Client: How does a binder grip a site made mostly of loops, where prolines and small nonpolar side chains sit among exposed backbone and a few charges? My target is a 2-iminobutanoate/2-iminopropanoate deaminase from leotiomyceta.

Target sequence: MAAPVLSKDAPAPSPLMSQAVVYNGMVYCSGSLGIDPVTGKFATGSVADRTAQALKNLDAVLKAAGSGLHKTVKVNIFLSNIDYYSSVNDAYAKFFTQEVKPCRTCVVVAELPLGAEVEIEATGFI

Starting minibinder: GKLSKKEKKEKKKELKKNRAFLKALLKWLKEFVALPKEQRKADKMQIEEYLKVGQEVADEMDPDDPLVKEFFAIKKKYAELAAKDQ

Backbone model:
Amino acid sequence: MAAPVLSKDAPAPSPLMSQAVVYNGMVYCSGSLGIDPVTGKFATGSVADRTAQALKNLDAVLKAAGSGLHKTVKVNIFLSNIDYYSSVNDAYAKFFTQEVKPCRTCVVVAELPLGAEVEIEATGFI
Amino acid sequence: GKLSKKEKKEKKKELKKNRAFLKALLKWLKEFVALPKEQRKADKMQIEEYLKVGQEVADEMDPDDPLVKEFFAIKKKYAELAAKDQ
């Protein structure tokens, strides 16, 4: 049976979705746009700062399920512009230093919600 | 109190986070309790997890805070609805 996950250390939930769902020992997270949970707005600074915030939010959600970024198996990254790719990768690399890194897809899309530059979703294990 | 300057800044930041979180959670809970009975029953596990986390946040706040009072009112309303849904 699938179970919802809620962390008070990530942006507040929407009635449309769970922050994550646990099923069969796996944690499936909703995408994160780099919203600062304290302000409810995009993290200030550069696209790298919003990338870091997105990953911190995902880590909080994963940890609420008994997982963490170090237990991630798949990451999907969505960009609004390929010009962000290098900067996003530099920020991303600081969060995934484990021996077996998650597999990854990164693509550019026409638009992201709220005019975001980056959206990141993760799937992890418990 | 005896809090250092750093501790006061962290406490204010934590309170701001807790208030923003509880406010957003209340919006979600109000929409949820307004759903038709069958939808509420289908989502019971999610509602109850959200009430659990909301309780944890409310416990860290001033009990006289209007958001805390509102949280307990919606928790009571859910309990009444859940009893009827049995």

Consultant: It has to cover the nonpolar patches while leaving polar groups with partners or water. Here binder helices 1 and 2 lie against the target's N-terminal stretch and a loop around its Val38. Every structure and binding verdict we discuss is computed, not measured.

Client: Each variant mutates the working design, the best binder so far. What about methionine 45 to isoleucine with valine 57 to glutamine?

Consultant: It ranks lower. On binder helix 2, Met45 rests on target Met1, Ala3 and Pro4, and Val57 on target Lys8. Reach or nonpolar contact may be lost, but the variant has no reliable pose to check.

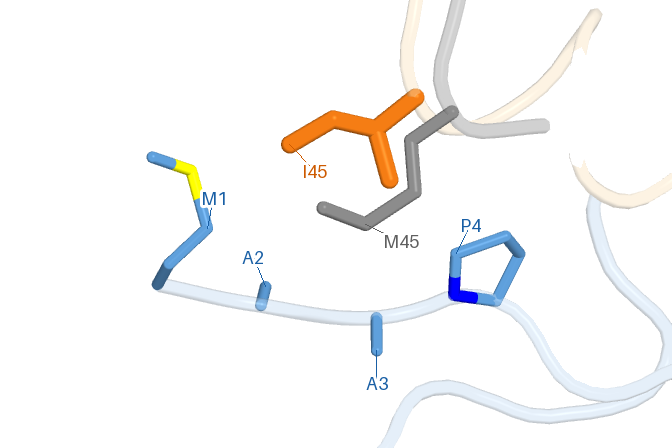
Methionine 45 to isoleucine near target Met1, Ala3 and Pro4, with the old side chain gray, the new orange and the target blue. Throughout, dashed lines are the polar contacts of just the one model drawn; the discussion ignores those that don't recur across predictions.

Client: Phenylalanine 21 to aspartate?

Consultant: That is predicted to be harmful. The ring, on helix 1, covers target Leu6, Ser7, Lys8 and Ala12. The new placement is uncertain, but a small charged group probably cannot replace that broad surface.

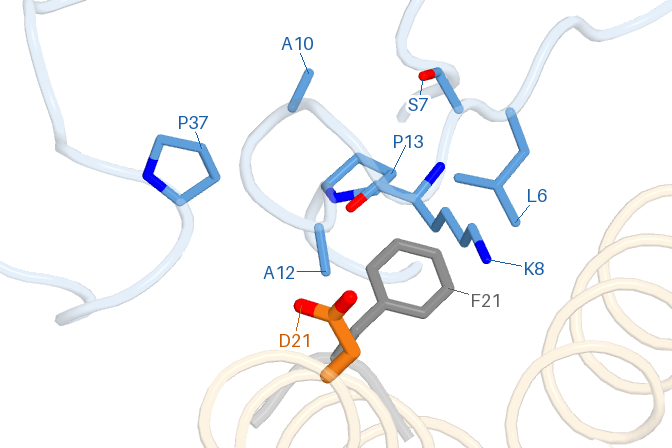
Phenylalanine 21 to aspartate beside target Leu6, Lys8 and Ala12.

Client: Lysines 16 and 17 to aspartate, plus tyrosine 50 to phenylalanine?

Consultant: The variant is inferior by the score, with no dependable pose. Both lysines touch target Val38, and Lys17 pairs with target Asp9, which aspartate could repel. Binder Tyr50 also loses its hydroxyl, so the cause is unresolved.

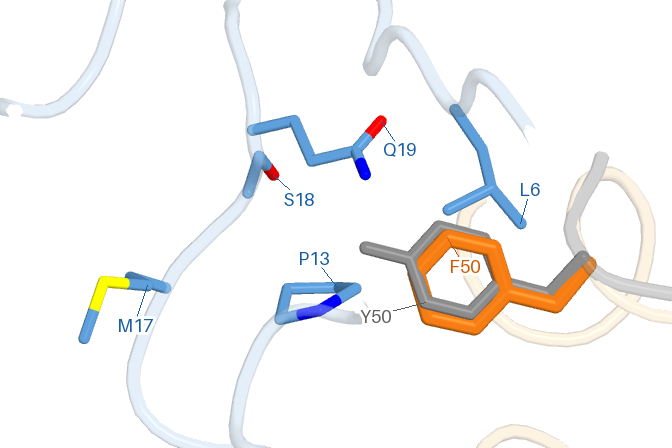
Tyrosine 50 to phenylalanine near target Leu6 and Pro13.

Client: Phenylalanine 21 to leucine, methionine 45 to valine and valine 53 to tryptophan?

Consultant: Together they are predicted to diminish binding. Two contacting side chains shrink, while tryptophan may crowd target Leu6, where Val53 sits. Without a trustworthy pose, that remains inference.

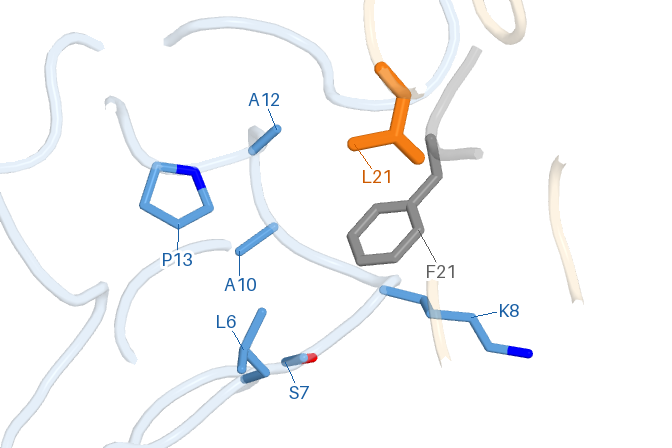
Phenylalanine 21 to leucine near target Leu6, Lys8 and Ala12.

Client: Lysine 13 to isoleucine, phenylalanine 21 to histidine and glutamate 31 to tyrosine?

Consultant: The ranking is about level, but the binder sits differently. His21 now meets target Phe42 and Gly115 and hydrogen-bonds to the target's Leu114 backbone, while binder positions 13 and 31 lose their faint contacts. This says little about histidine at the original site. The working design stays.

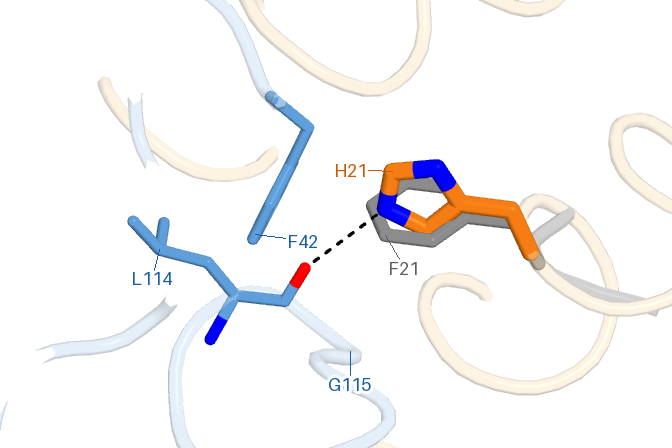
Phenylalanine 21 to histidine by target Phe42, Leu114 and Gly115, with the old binder laid onto the new pose.

Client: Lysine 13 to methionine and glutamate 49 to asparagine?

Consultant: They are predicted to be harmless, but bring no gain and are dropped. Position 13 still grazes target Val38. Asn49 trades packing on target Pro4 for a hydrogen bond to its backbone, perhaps an even exchange.

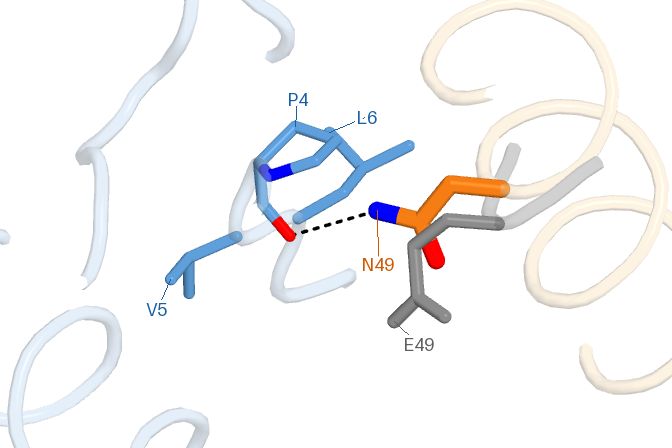
Glutamate 49 to asparagine beside target Pro4, Val5 and Leu6.

Client: Leucine 25 to tryptophan with tryptophan 28 to phenylalanine?

Consultant: The pair is predicted to destabilize the complex, and its placement is unclear. Leu25 only brushes target Leu6 and Pro13, while Trp28 lies on target Ser14 and Pro15. Shifting bulk along helix 1 may spoil that fit.

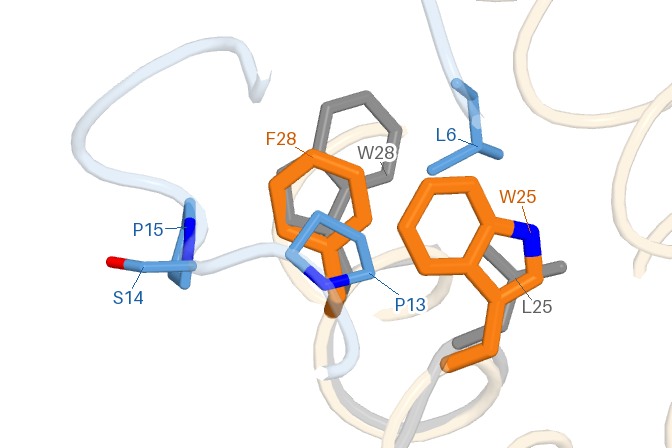
Leucine 25 to tryptophan and tryptophan 28 to phenylalanine, laid onto the earlier pose near target Leu6, Pro13 and Pro15.

Client: Lysine 13 to phenylalanine, lysine 17 to arginine and glutamine 46 to alanine?

Consultant: This ranks lower, with no convincing pose. Arginine keeps the charge facing target Asp9 but changes its shape, and alanine cannot make Gln46's hydrogen bond to target Ser18. Either could matter, as could the new ring.

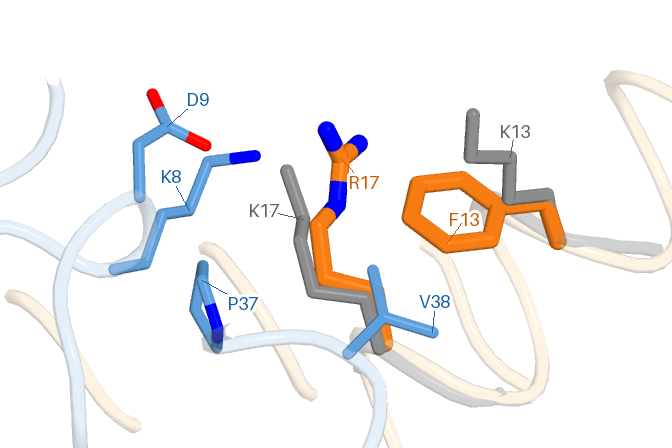
Lysine 13 to phenylalanine and lysine 17 to arginine, laid onto the earlier pose near target Asp9 and Val38.

Client: Phenylalanine 21 and tyrosine 50, both to histidine?

Consultant: Predicted binding diminishes. Both original rings lie on target Leu6, which smaller, more polar rings may cover poorly, though the new pose is too uncertain to tell.

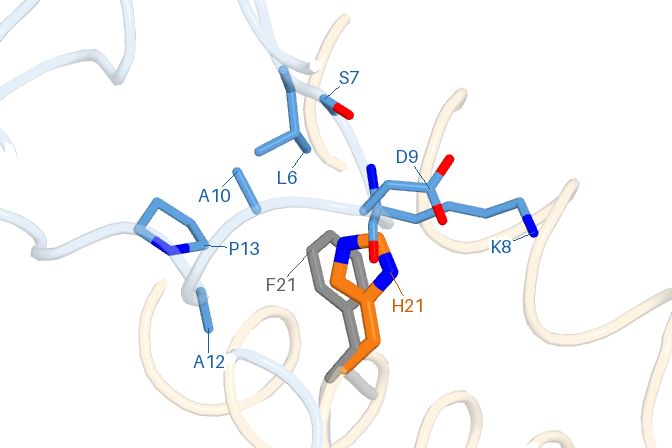
Phenylalanine 21 to histidine, laid onto the earlier pose near target Leu6, Lys8 and Ala12.

Client: Phenylalanine 32 to leucine?

Consultant: It is predicted to be helpful, and becomes the working design. Phe32 has no consistent target contact, whereas Leu32 settles against target Pro15, suggesting that its branched shape fits the proline ring better. Binder Lys17 also gains contact with target Pro37.

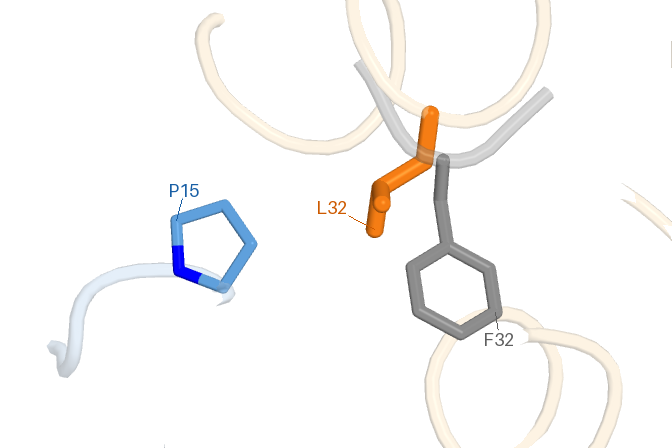
Phenylalanine 32 to leucine beside target Pro15.

Client: Lysine 16 to phenylalanine, tyrosine 50 to threonine and valine 53 to isoleucine?

Consultant: That ranks far lower, without a reliable pose. Tyr50 covers target Leu6 and Pro13 and now hydrogen-bonds to the target's Ser14 backbone. Threonine is probably too short for this, although the other mutations may contribute.

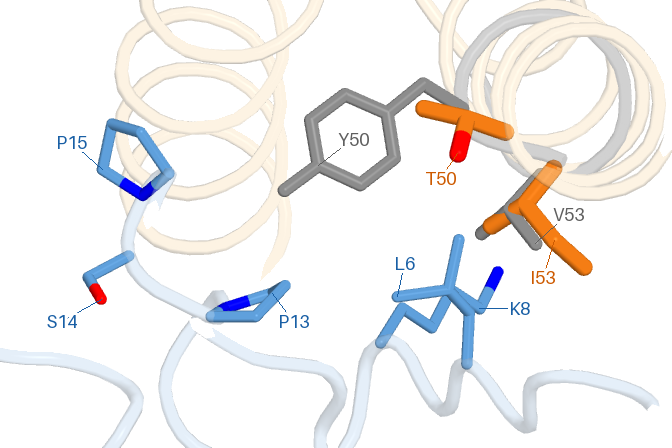
Tyrosine 50 to threonine and valine 53 to isoleucine near target Leu6, Pro13 and Ser14.

Client: Lysine 17 to arginine, alanine 24 to glutamate and glutamate 60 to tryptophan?

Consultant: The set is predicted to be harmful. Tryptophan forfeits Glu60's salt bridge to target Lys8, Glu24 brings charge near target Ala12, and arginine may alter the pairing with target Asp9. No firm pose separates these possibilities.

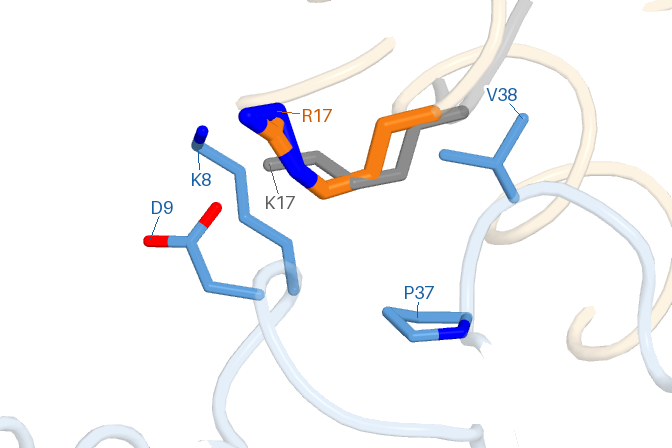
Lysine 17 to arginine near target Asp9, Pro37 and Val38.

Client: Alanine 20 to valine and valine 33 to alanine?

Consultant: This variant is far superior by the score, so both carry forward. Ala20 just skims target Pro37 and Val38, while the larger Val20 rests on target Thr39. Binder Tyr50 gains a hydrogen bond to the target's Pro13 backbone and contact with its Pro15. Position 33 has no steady target contact either way, but could act indirectly, so neither mutation gets sole credit.

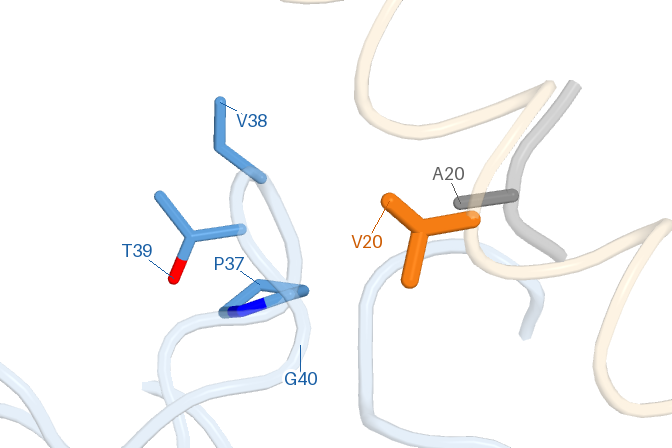
Alanine 20 to valine beside target Pro37, Val38 and Thr39.

Client: Lysine 16 to arginine, phenylalanine 21 to leucine and alanine 24 to threonine?

Consultant: The ranking falls. Arg16 keeps target Val38 and Thr24 sits closer against target Ala12, but Leu21 loses target Leu6 and Ser7. Binder Glu14's salt bridge to target Lys8 also goes. These losses plausibly outweigh the gain.

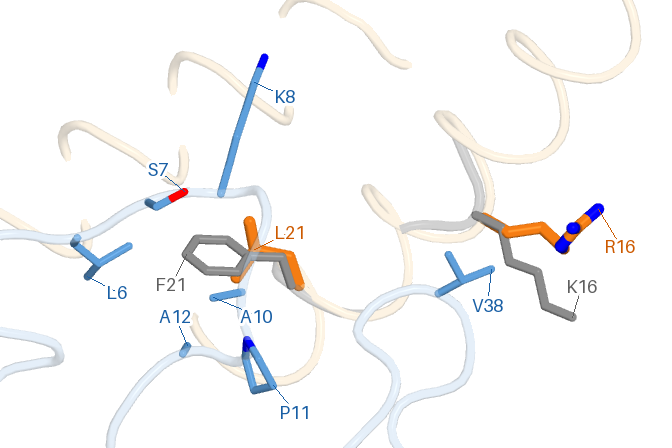
Phenylalanine 21 to leucine and lysine 16 to arginine near target Leu6, Ala12 and Val38.

Client: Asparagine 18 to histidine, phenylalanine 21 to isoleucine and glutamate 49 to methionine?

Consultant: They are predicted to destabilize the complex greatly. Ile21 retains only target Lys8, His18 loses a light touch on it, and binder Glu14 and Glu60 lose their salt bridges to it. Met49 adds target Pro4 to its contact with target Leu6, apparently too little compensation.

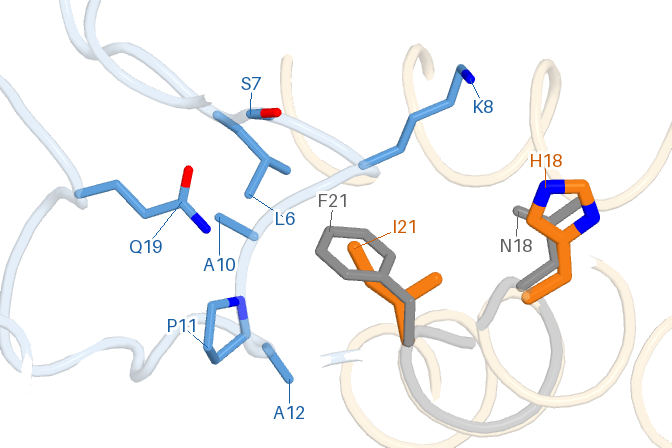
Phenylalanine 21 to isoleucine and asparagine 18 to histidine near target Leu6, Lys8 and Ala12.

Client: Lysine 16 to methionine, tryptophan 28 to threonine and glutamate 49 to leucine?

Consultant: These are predicted to boost binding, and all join the working design. Met16 keeps target Val38. Thr28 gives up target Ser14 but holds its Pro15 and hydrogen-bonds to its Pro13 backbone. Leu49 extends from target Leu6 across Pro4 and Val5, a natural nonpolar match. Binder Glu31 and Met45 gain packing too, while binder Gln46 and Tyr50 lose hydrogen bonds to the target backbone. Broader packing may explain the result, but no mutation is isolated.

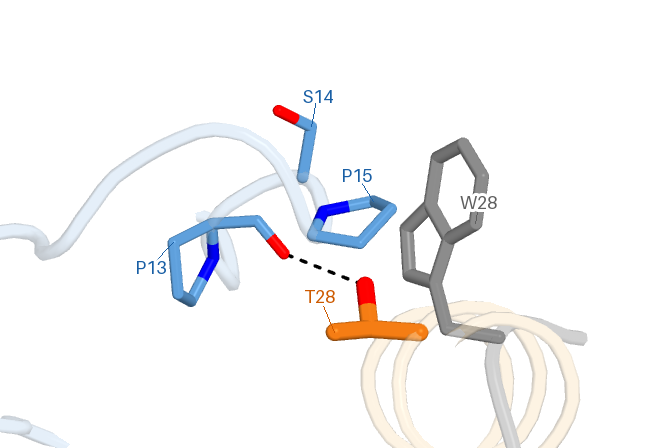
Tryptophan 28 to threonine beside target Pro13, Ser14 and Pro15.

Client: Lysine 13 to threonine?

Consultant: The rank is essentially unchanged, so it is left out. Thr13 lies against target Val38, which lysine only grazes, but the extra contact seems to add little.

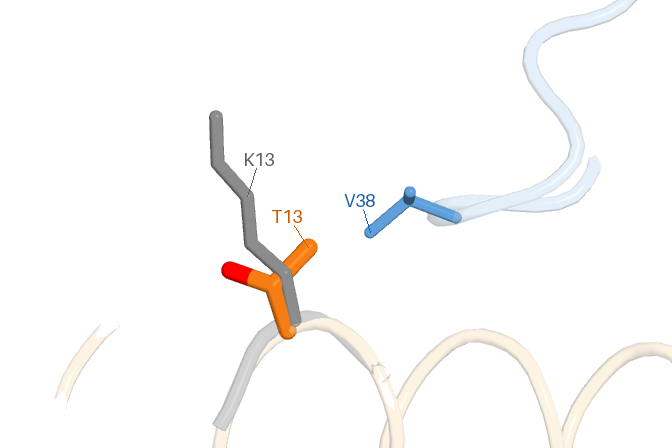
Lysine 13 to threonine beside target Val38.

Client: Which design is best overall?

Consultant: The one carrying Met16, Val20, Thr28, Leu32, Ala33 and Leu49. It ranks far higher than the start, and its interface is predicted with confidence.

Final sequence: GKLSKKEKKEKKKELMKNRVFLKALLKTLKELAALPKEQRKADKMQIELYLKVGQEVADEMDPDDPLVKEFFAIKKKYAELAAKDQ

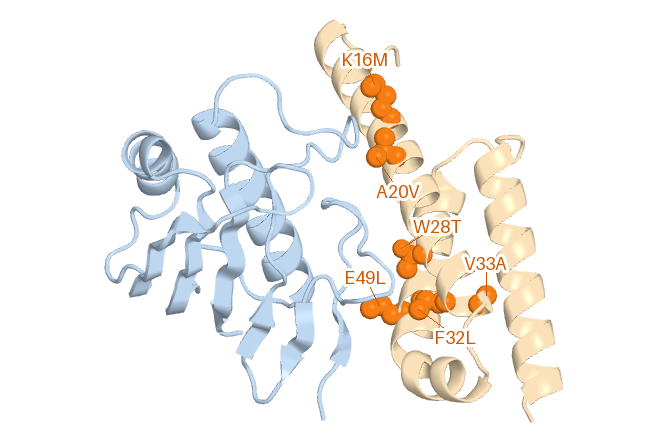
The whole final complex, with the target pale blue, the binder pale orange and side chains that differ from the start as orange spheres.

Client: So what does this target want?

Consultant: The predictions favor nonpolar cover around target Leu6, from the rings of binder Phe21 and Tyr50, flanked by Leu49 and Val53, with Met45 on the target's Ala3 and Pro4. They favor moderately sized nonpolar groups on the loops: binder Leu32 on target Pro15, Val20 on target Thr39 and Met16 on target Val38. Binder Thr28 offers a small hydrogen-bonding partner for the target backbone, while binder Lys17 and Glu60 complement target Asp9 and Lys8.

They disfavor aspartate at binder position 21. Other smaller side chains there, a shortened 50 and disturbed salt bridges also look worth avoiding. Those warnings, like most of the gains, rest on combined mutations, so each individual role remains an inference.